User: How can a small binder suit a surface where exposed aromatic rings lie among acidic and basic side chains? The target is a DUF4178 domain-containing protein from Sphingomonadaceae, and the binder is a 63-residue minibinder.

Target sequence: MIGQPVWGAEQGYGSFLSLQFGSPKLIVKEWQSASRGQQRRAYVQGDWTVWIYCCEWRFLMQGSQIAWSEDSRDDIARATGILNGQKLIAIQTSRTDGRSTLRFDLGGLLETWPVGDDSTEEQWFIYSSDEVFGFRADGHFSRQLPDTPREKERWAPLG

Starting binder: MSKKIIRLIMKKLREYVSESQSFNFNITSYDEKNKIVYVRVGKNYLKFRILSENSVKLEKWER

This is the structural model for those sequences.
Amino acid sequence: MIGQPVWGAEQGYGSFLSLQFGSPKLIVKEWQSASRGQQRRAYVQGDWTVWIYCCEWRFLMQGSQIAWSEDSRDDIARATGILNGQKLIAIQTSRTDGRSTLRFDLGGLLETWPVGDDSTEEQWFIYSSDEVFGFRADGHFSRQLPDTPREKERWAPLG
Amino acid sequence: MSKKIIRLIMKKLREYVSESQSFNFNITSYDEKNKIVYVRVGKNYLKFRILSENSVKLEKWER
């Protein structure tokens, strides 16, 4: 996903932020629910999705902050609008303080850091068809197949 | 509903669901009067109760 333009950058619930990369695909999931009957959900997903979720973040352009995770939806929408279309050139993570940086080719910079003192708090994930990569506040990472059960998940130091 | 409560719900949810399942997280409704948040994660339906500004509880899980 390095060198790919981000598309569909948007704020989810609360401070969640999702970034899509690669070719868009329609995903349709169907199932029978014992309590709710037939269910169907459809959504568009790229080859890679970055999901920034239980961390703080800020977005800068040319070194000036445009928005951060605690801003209003309108302010954050302005930031995601500016981010959409920029190509990702680098992802950097810190083993010591749980910070991360995503650098973009048109001057965009997305920084993340932990909310509180819980060193095991998960910061973000990268989803693809082949794997799920996770990063947490203590600099540990997870790399799992997409259907890995919760009890089989493993976290390891980055280096 | 506050950004803090949403983070608390996700942290509690992660005690029970995988990282790949958490991506399919959706808040389907919020009963503000009763402090109940209804959540779907993939094919699972969950009911969370907001106990305080710093605490949530999983009350019900359906498959």

Advisor: It has to cover nonpolar surface while leaving charged groups either a partner or access to water. All structures and binding effects here are computed, so experiments might show something different. Each design is compared with the parent sequence, meaning the best one so far.

User: What does S20Y do in the binder's second helix?

Advisor: Predicted binding is essentially unchanged. Serine rests against target P146 and hydrogen bonds to its backbone. Tyrosine gives up that bond but reaches target V132 as well as P146, plausibly an even trade. The parent sequence keeps serine.

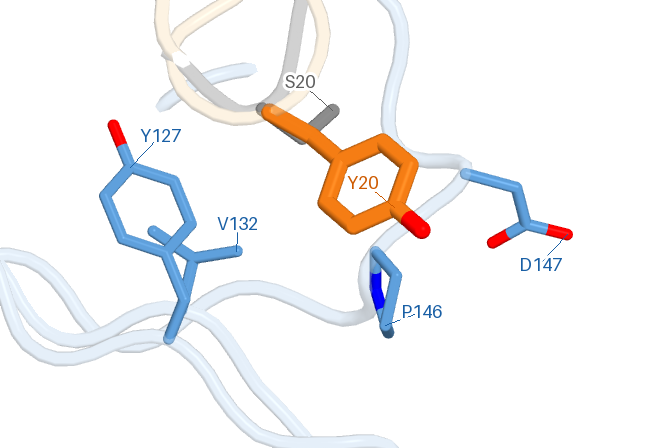
S20Y is shown with the old side chain gray, the new one orange, and target Y127, V132, P146 and D147 blue. Throughout, dashed lines are the polar contacts of just the one model drawn; only those that persist from model to model count as bonds in the text.

User: And E15L, in the first helix?

Advisor: The predicted effect is neutral. Glutamate and leucine both only graze target R150, so there seems little to gain or lose here, although binder S18 no longer touches that arginine. The change is not kept.

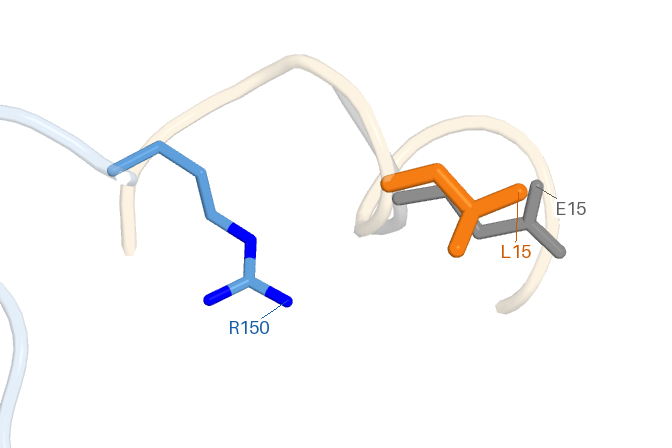
E15L is shown beside target R150.

User: What about its neighbor, with R14S?

Advisor: Predicted binding is sharply reduced. The arginine lies against target E122, forms salt bridges with E122 and E153, and makes a backbone hydrogen bond with target R150. The serine design cannot be placed reliably, so its contacts are unknown, but losing those charge pairs is a likely cause.

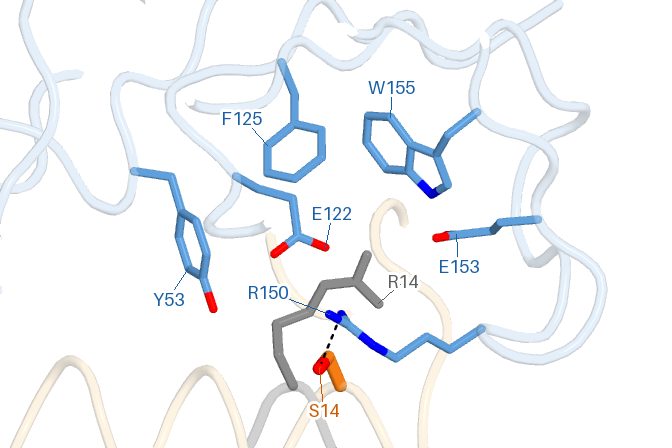
R14S is shown among target Y53, E122, R150 and E153.

User: How does R7E+E15I+S20A fare?

Advisor: It is computed to be highly unfavorable, with no dependable bound arrangement. In the parent sequence, R7 in the first helix pairs with target E70, hydrogen bonds to S15 and touches C54 and V115. Glutamate could repel target E70, and alanine lacks the hydroxyl that binder S20 offers target P146. Binder E15 has little contact to lose, but the changes cannot be judged separately.

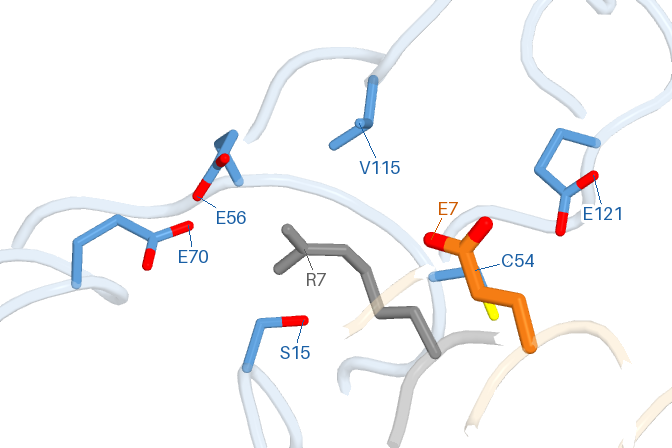
R7E is shown with target S15, C54, E70, V115 and E121.

User: What happens with R14E?

Advisor: The modelled interaction gets much weaker. The binder's position becomes uncertain, though the chemistry suggests a reason: an acid replaces the positive partner of target E122 and E153.

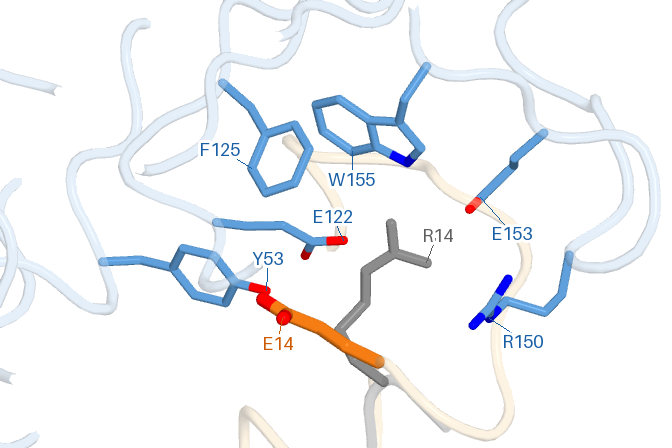
R14E is overlaid on the parent sequence's pose, near target E122, R150 and E153.

User: And I6E+R14W+I27F?

Advisor: The predicted effect is strongly negative, and no trustworthy complex emerges. Binder I6, in the first helix, normally sits against target Y13 and F16, while I27, in the first strand, meets Y13 through packing and a backbone hydrogen bond. Putting charge against those rings, losing the binder's R14 salt bridges and enlarging residue 27 could each contribute.

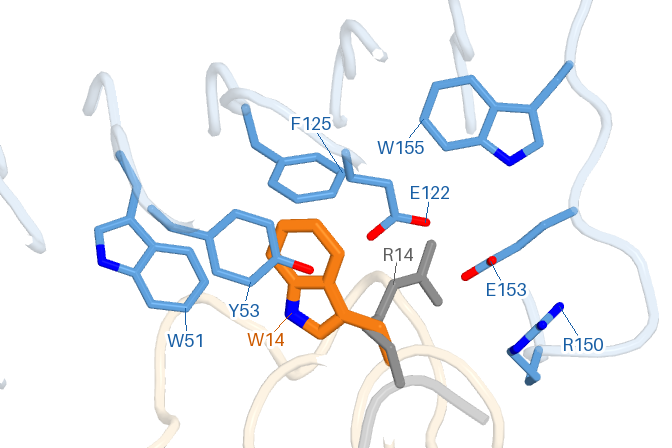
R14W is superimposed on the parent sequence's pose, with target W51, Y53, E122 and E153.

User: What does the polar change R14N give?

Advisor: This is expected to be a far weaker binder, again without a reliable placement. Asparagine can hydrogen bond, but it is short and neutral, and presumably cannot replace arginine between target E122 and E153. The starting binder remains the parent sequence.

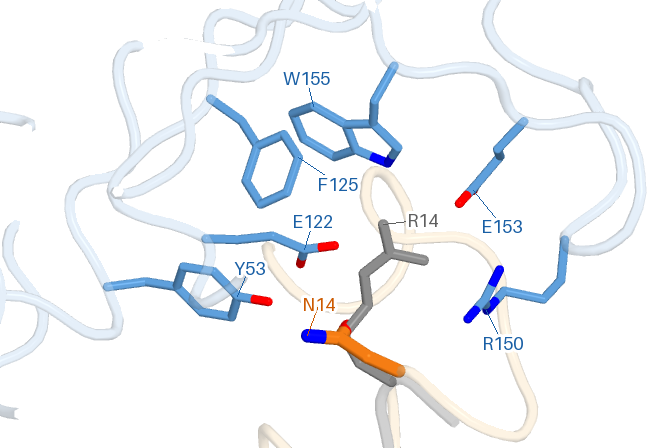
R14N is laid onto the parent sequence's pose beside target E122, R150 and E153.

User: How about S22L, in the second helix?

Advisor: Predicted binding is greatly improved. Serine only skims target W51 and Y127, whereas leucine nestles against W51, Y53 and F125. The gain probably comes from covering aromatic surface that a small polar residue leaves open. Elsewhere, binder R7 trades its bonds to target S15 and E70 for a salt bridge with E121, and binder M10 loses contact with target W51. S22L is carried forward in the new parent sequence.

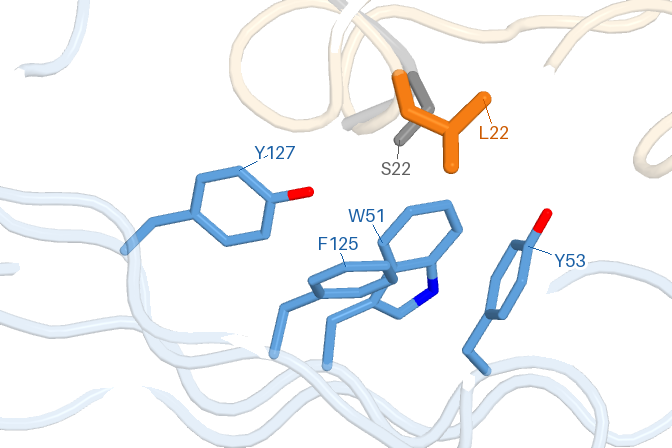
S22L is shown with target W51, Y53, F125 and Y127.

User: What follows from M10I+R14Q+R40W?

Advisor: The combination is computed to be very unfavorable. In the first helix, isoleucine keeps methionine's contacts with target F16 and Y53 but loses C54. Glutamine hydrogen bonds to target E122 and contacts R150, but the salt bridges to E122 and E153 are gone. In the second strand, tryptophan stays against target W31 and exchanges R41 for R36 and Q39. The lost charge at binder position 14 fits the earlier results, although this design does not isolate it.

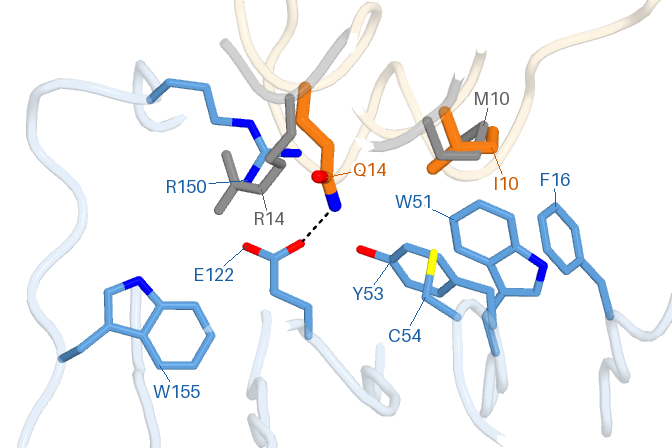
R14Q and M10I are shown among target F16, Y53, C54, E122 and R150.

User: And F25T, in the loop after the second helix?

Advisor: The modelled interaction stays about as strong. Phenylalanine lies against target Y13 and F16, while threonine scarcely reaches Y13. Binder M10 regains target W51 but loses C54, and binder R7 switches back from target E121 to E70. These shifts do not clearly explain why the ring is dispensable. The parent sequence retains F25.

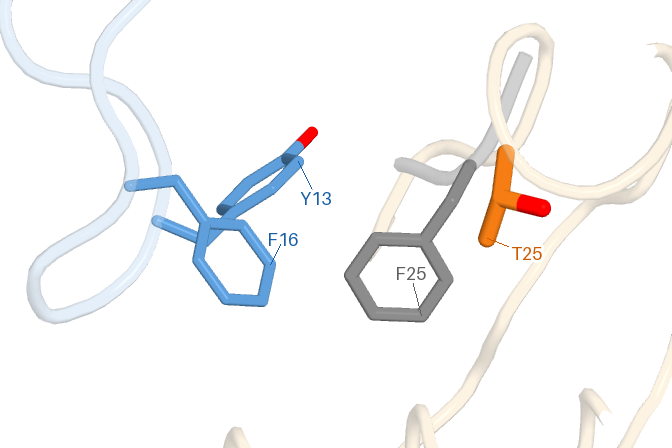
F25T is shown next to target Y13 and F16.

User: What does E15D+E62T+R63I do?

Advisor: Predicted binding is reduced. Aspartate preserves the backbone hydrogen bond that binder E15 makes with target R150 in this parent sequence. The binder's C-terminal end, however, lets go. E62, in the fourth strand, hydrogen bonds to target S35 and pairs with R36, and binder R63 makes backbone hydrogen bonds along target S33 to S35. Neither replacement holds a lasting contact, which may account for the decline.

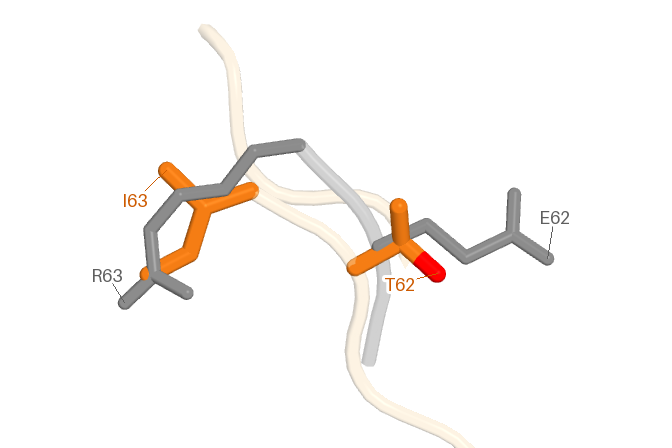
R63I and E62T are shown with the old binder laid onto the new pose and no target residue close enough to draw.

User: What about K3E+R14S+I27L?

Advisor: A much weaker binder is expected, and its placement is unresolved. Binder K3, early in the first helix, normally touches target G14 and E70 and hydrogen bonds to the S69 backbone, so glutamate there could be repelled by E70. The design also removes the binder's R14 salt bridges and reshapes a side chain facing target Y13, leaving each change's share unknown.

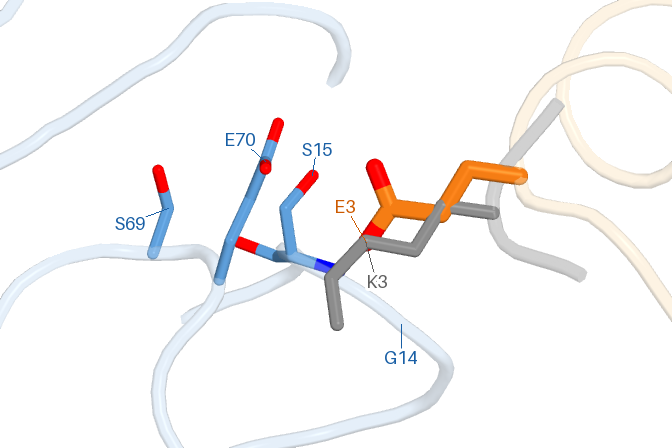
K3E is shown with target G14, S15, S69 and E70.

User: How does R14E behave now that the binder carries L22?

Advisor: Its predicted effect is again strongly negative, though this time the contacts can be read. Glutamate hydrogen bonds to target Y53 and forms a salt bridge with R150, but it sits near the like charge of E122 and forfeits arginine's pairing with E122 and E153. The new bonds apparently cannot repay that loss, so R14 stays.

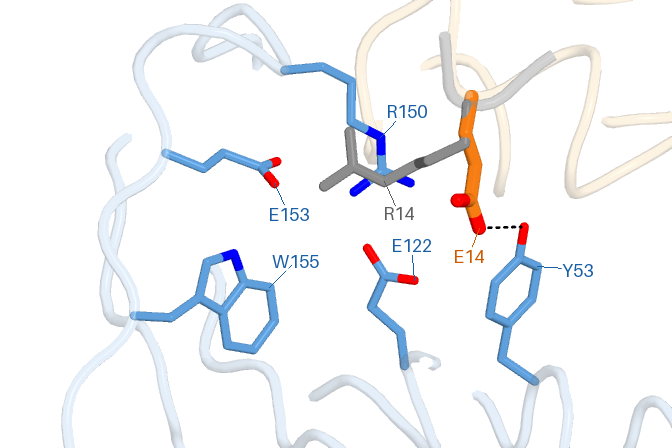
R14E is shown among target Y53, E122, R150 and E153.

User: And E19V+N24Y+N26E, spanning the second helix and first strand?

Advisor: The modelled interaction gets stronger. Valine keeps contact with target F125 and V132 and retains the backbone hydrogen bonds with Y127 and E153. It sacrifices a hydrogen bond to target S142 and contact with Q144, but removes a negative charge near E153.

Binder N24 has no persistent partner, whereas tyrosine lies against target K29, Y43 and Q45 and hydrogen bonds to Q45. Binder N26 only brushes target Y13, whereas glutamate forms a salt bridge with R41. Less repulsion, more packing and the new charge pair may all help, but none is tested alone. All three changes enter the parent sequence.

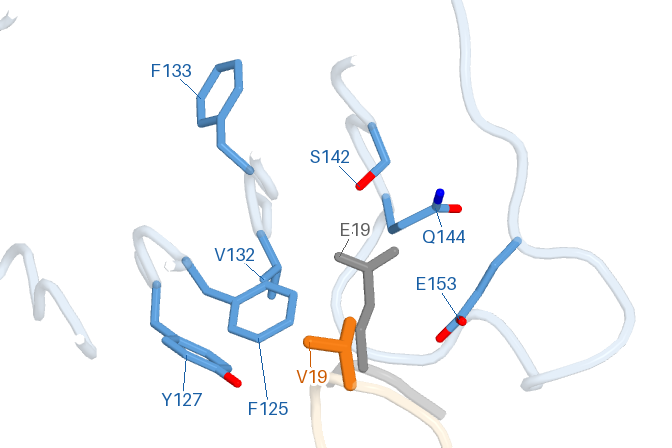
E19V is shown with target F125, Y127, V132, S142 and E153.

User: What does S20Y do in this background?

Advisor: Predicted binding is about the same. As before, tyrosine adds contact with target V132 at the cost of the hydrogen bond to the P146 backbone. Serine is retained.

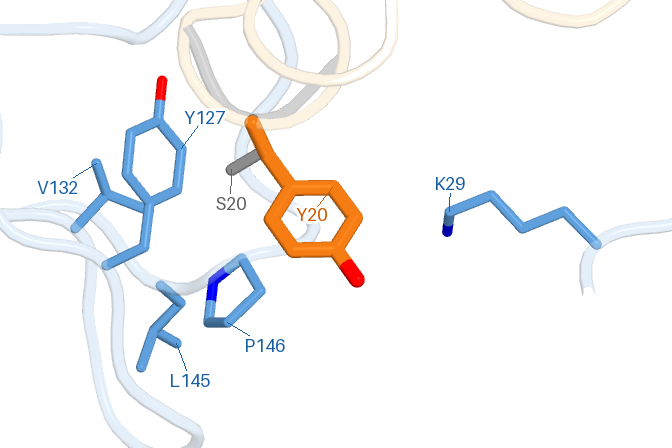
S20Y is shown near target Y127, V132, L145 and P146.

User: And F25T on this parent sequence?

Advisor: It is computed to be roughly neutral and is not adopted. Phenylalanine now touches target W51 as well as Y13 and F16, and threonine leaves only a glancing contact with Y13. The contacts do not explain why that costs so little.

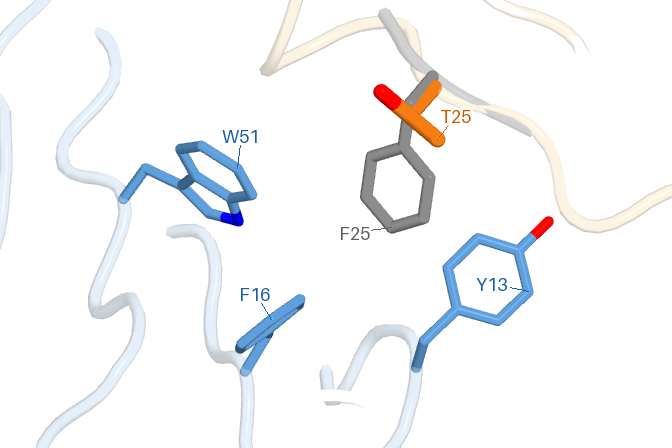
F25T is shown beside target Y13, F16 and W51.

User: What is the effect of L22Y?

Advisor: The predicted effect is negative. Tyrosine keeps leucine's contacts with target W51 and Y53 and adds F125, but binder M10 loses target Y53, and binder K11 no longer rests against target E121. The larger, more polar side chain may fit this aromatic patch less well and disturb its neighbors. Leucine stays.

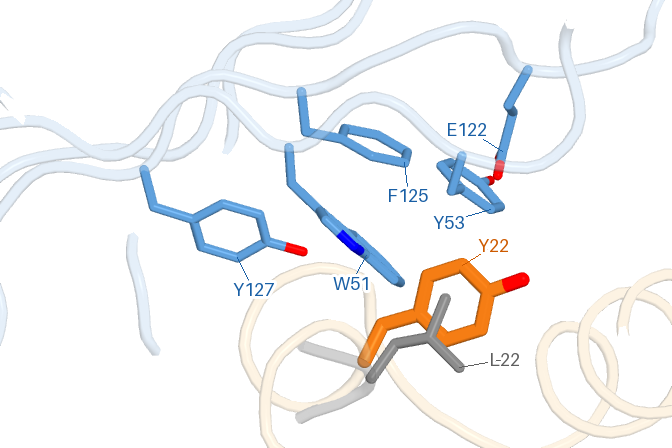
L22Y is shown with target W51, Y53, E122, F125 and Y127.

User: Which design is best overall?

Advisor: It is the one carrying E19V+S22L+N24Y+N26E, which is expected to be a much stronger binder than the start and has a confidently predicted interface.

Final binder: MSKKIIRLIMKKLREYVSVSQLFYFEITSYDEKNKIVYVRVGKNYLKFRILSENSVKLEKWER

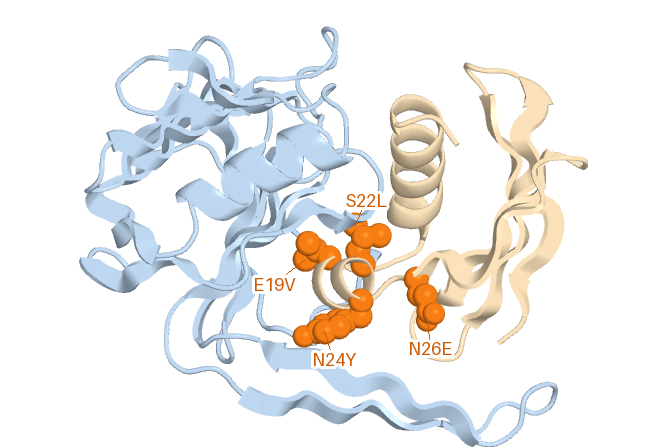
The whole final complex is shown with the target pale blue, the binder pale orange, and side chains that differ from the start as orange spheres.

User: So what does this target want from a binder?

Advisor: The predictions favor a nonpolar center bordered by matched charges. The clearest preferences are arginine at binder position 14, facing target E122 and E153, and leucine at binder position 22, against target W51 and Y53, where it does better than serine or tyrosine. Binder V19, Y24 and E26 are favored as a group, supplying a small nonpolar side chain by target F125 and V132, an aromatic one by Y43 and Q45, and an acid by R41.

Binder I6, M10, F23 and I27 cover more of the target's aromatic surface, while binder K3, R7 and K11 place positive charge toward the regions around target E70 and E121. None of these is changed alone, so their individual importance is less certain. Binder positions 15, 20 and 25 tolerate the single changes tried, without gain.

The predictions argue against replacing binder R14 with a neutral or acidic residue, or enlarging L22 to tyrosine. More tentatively, since the evidence comes from combined changes, they disfavor acids at binder positions 3, 6 and 7 and the loss of the C-terminal polar contacts.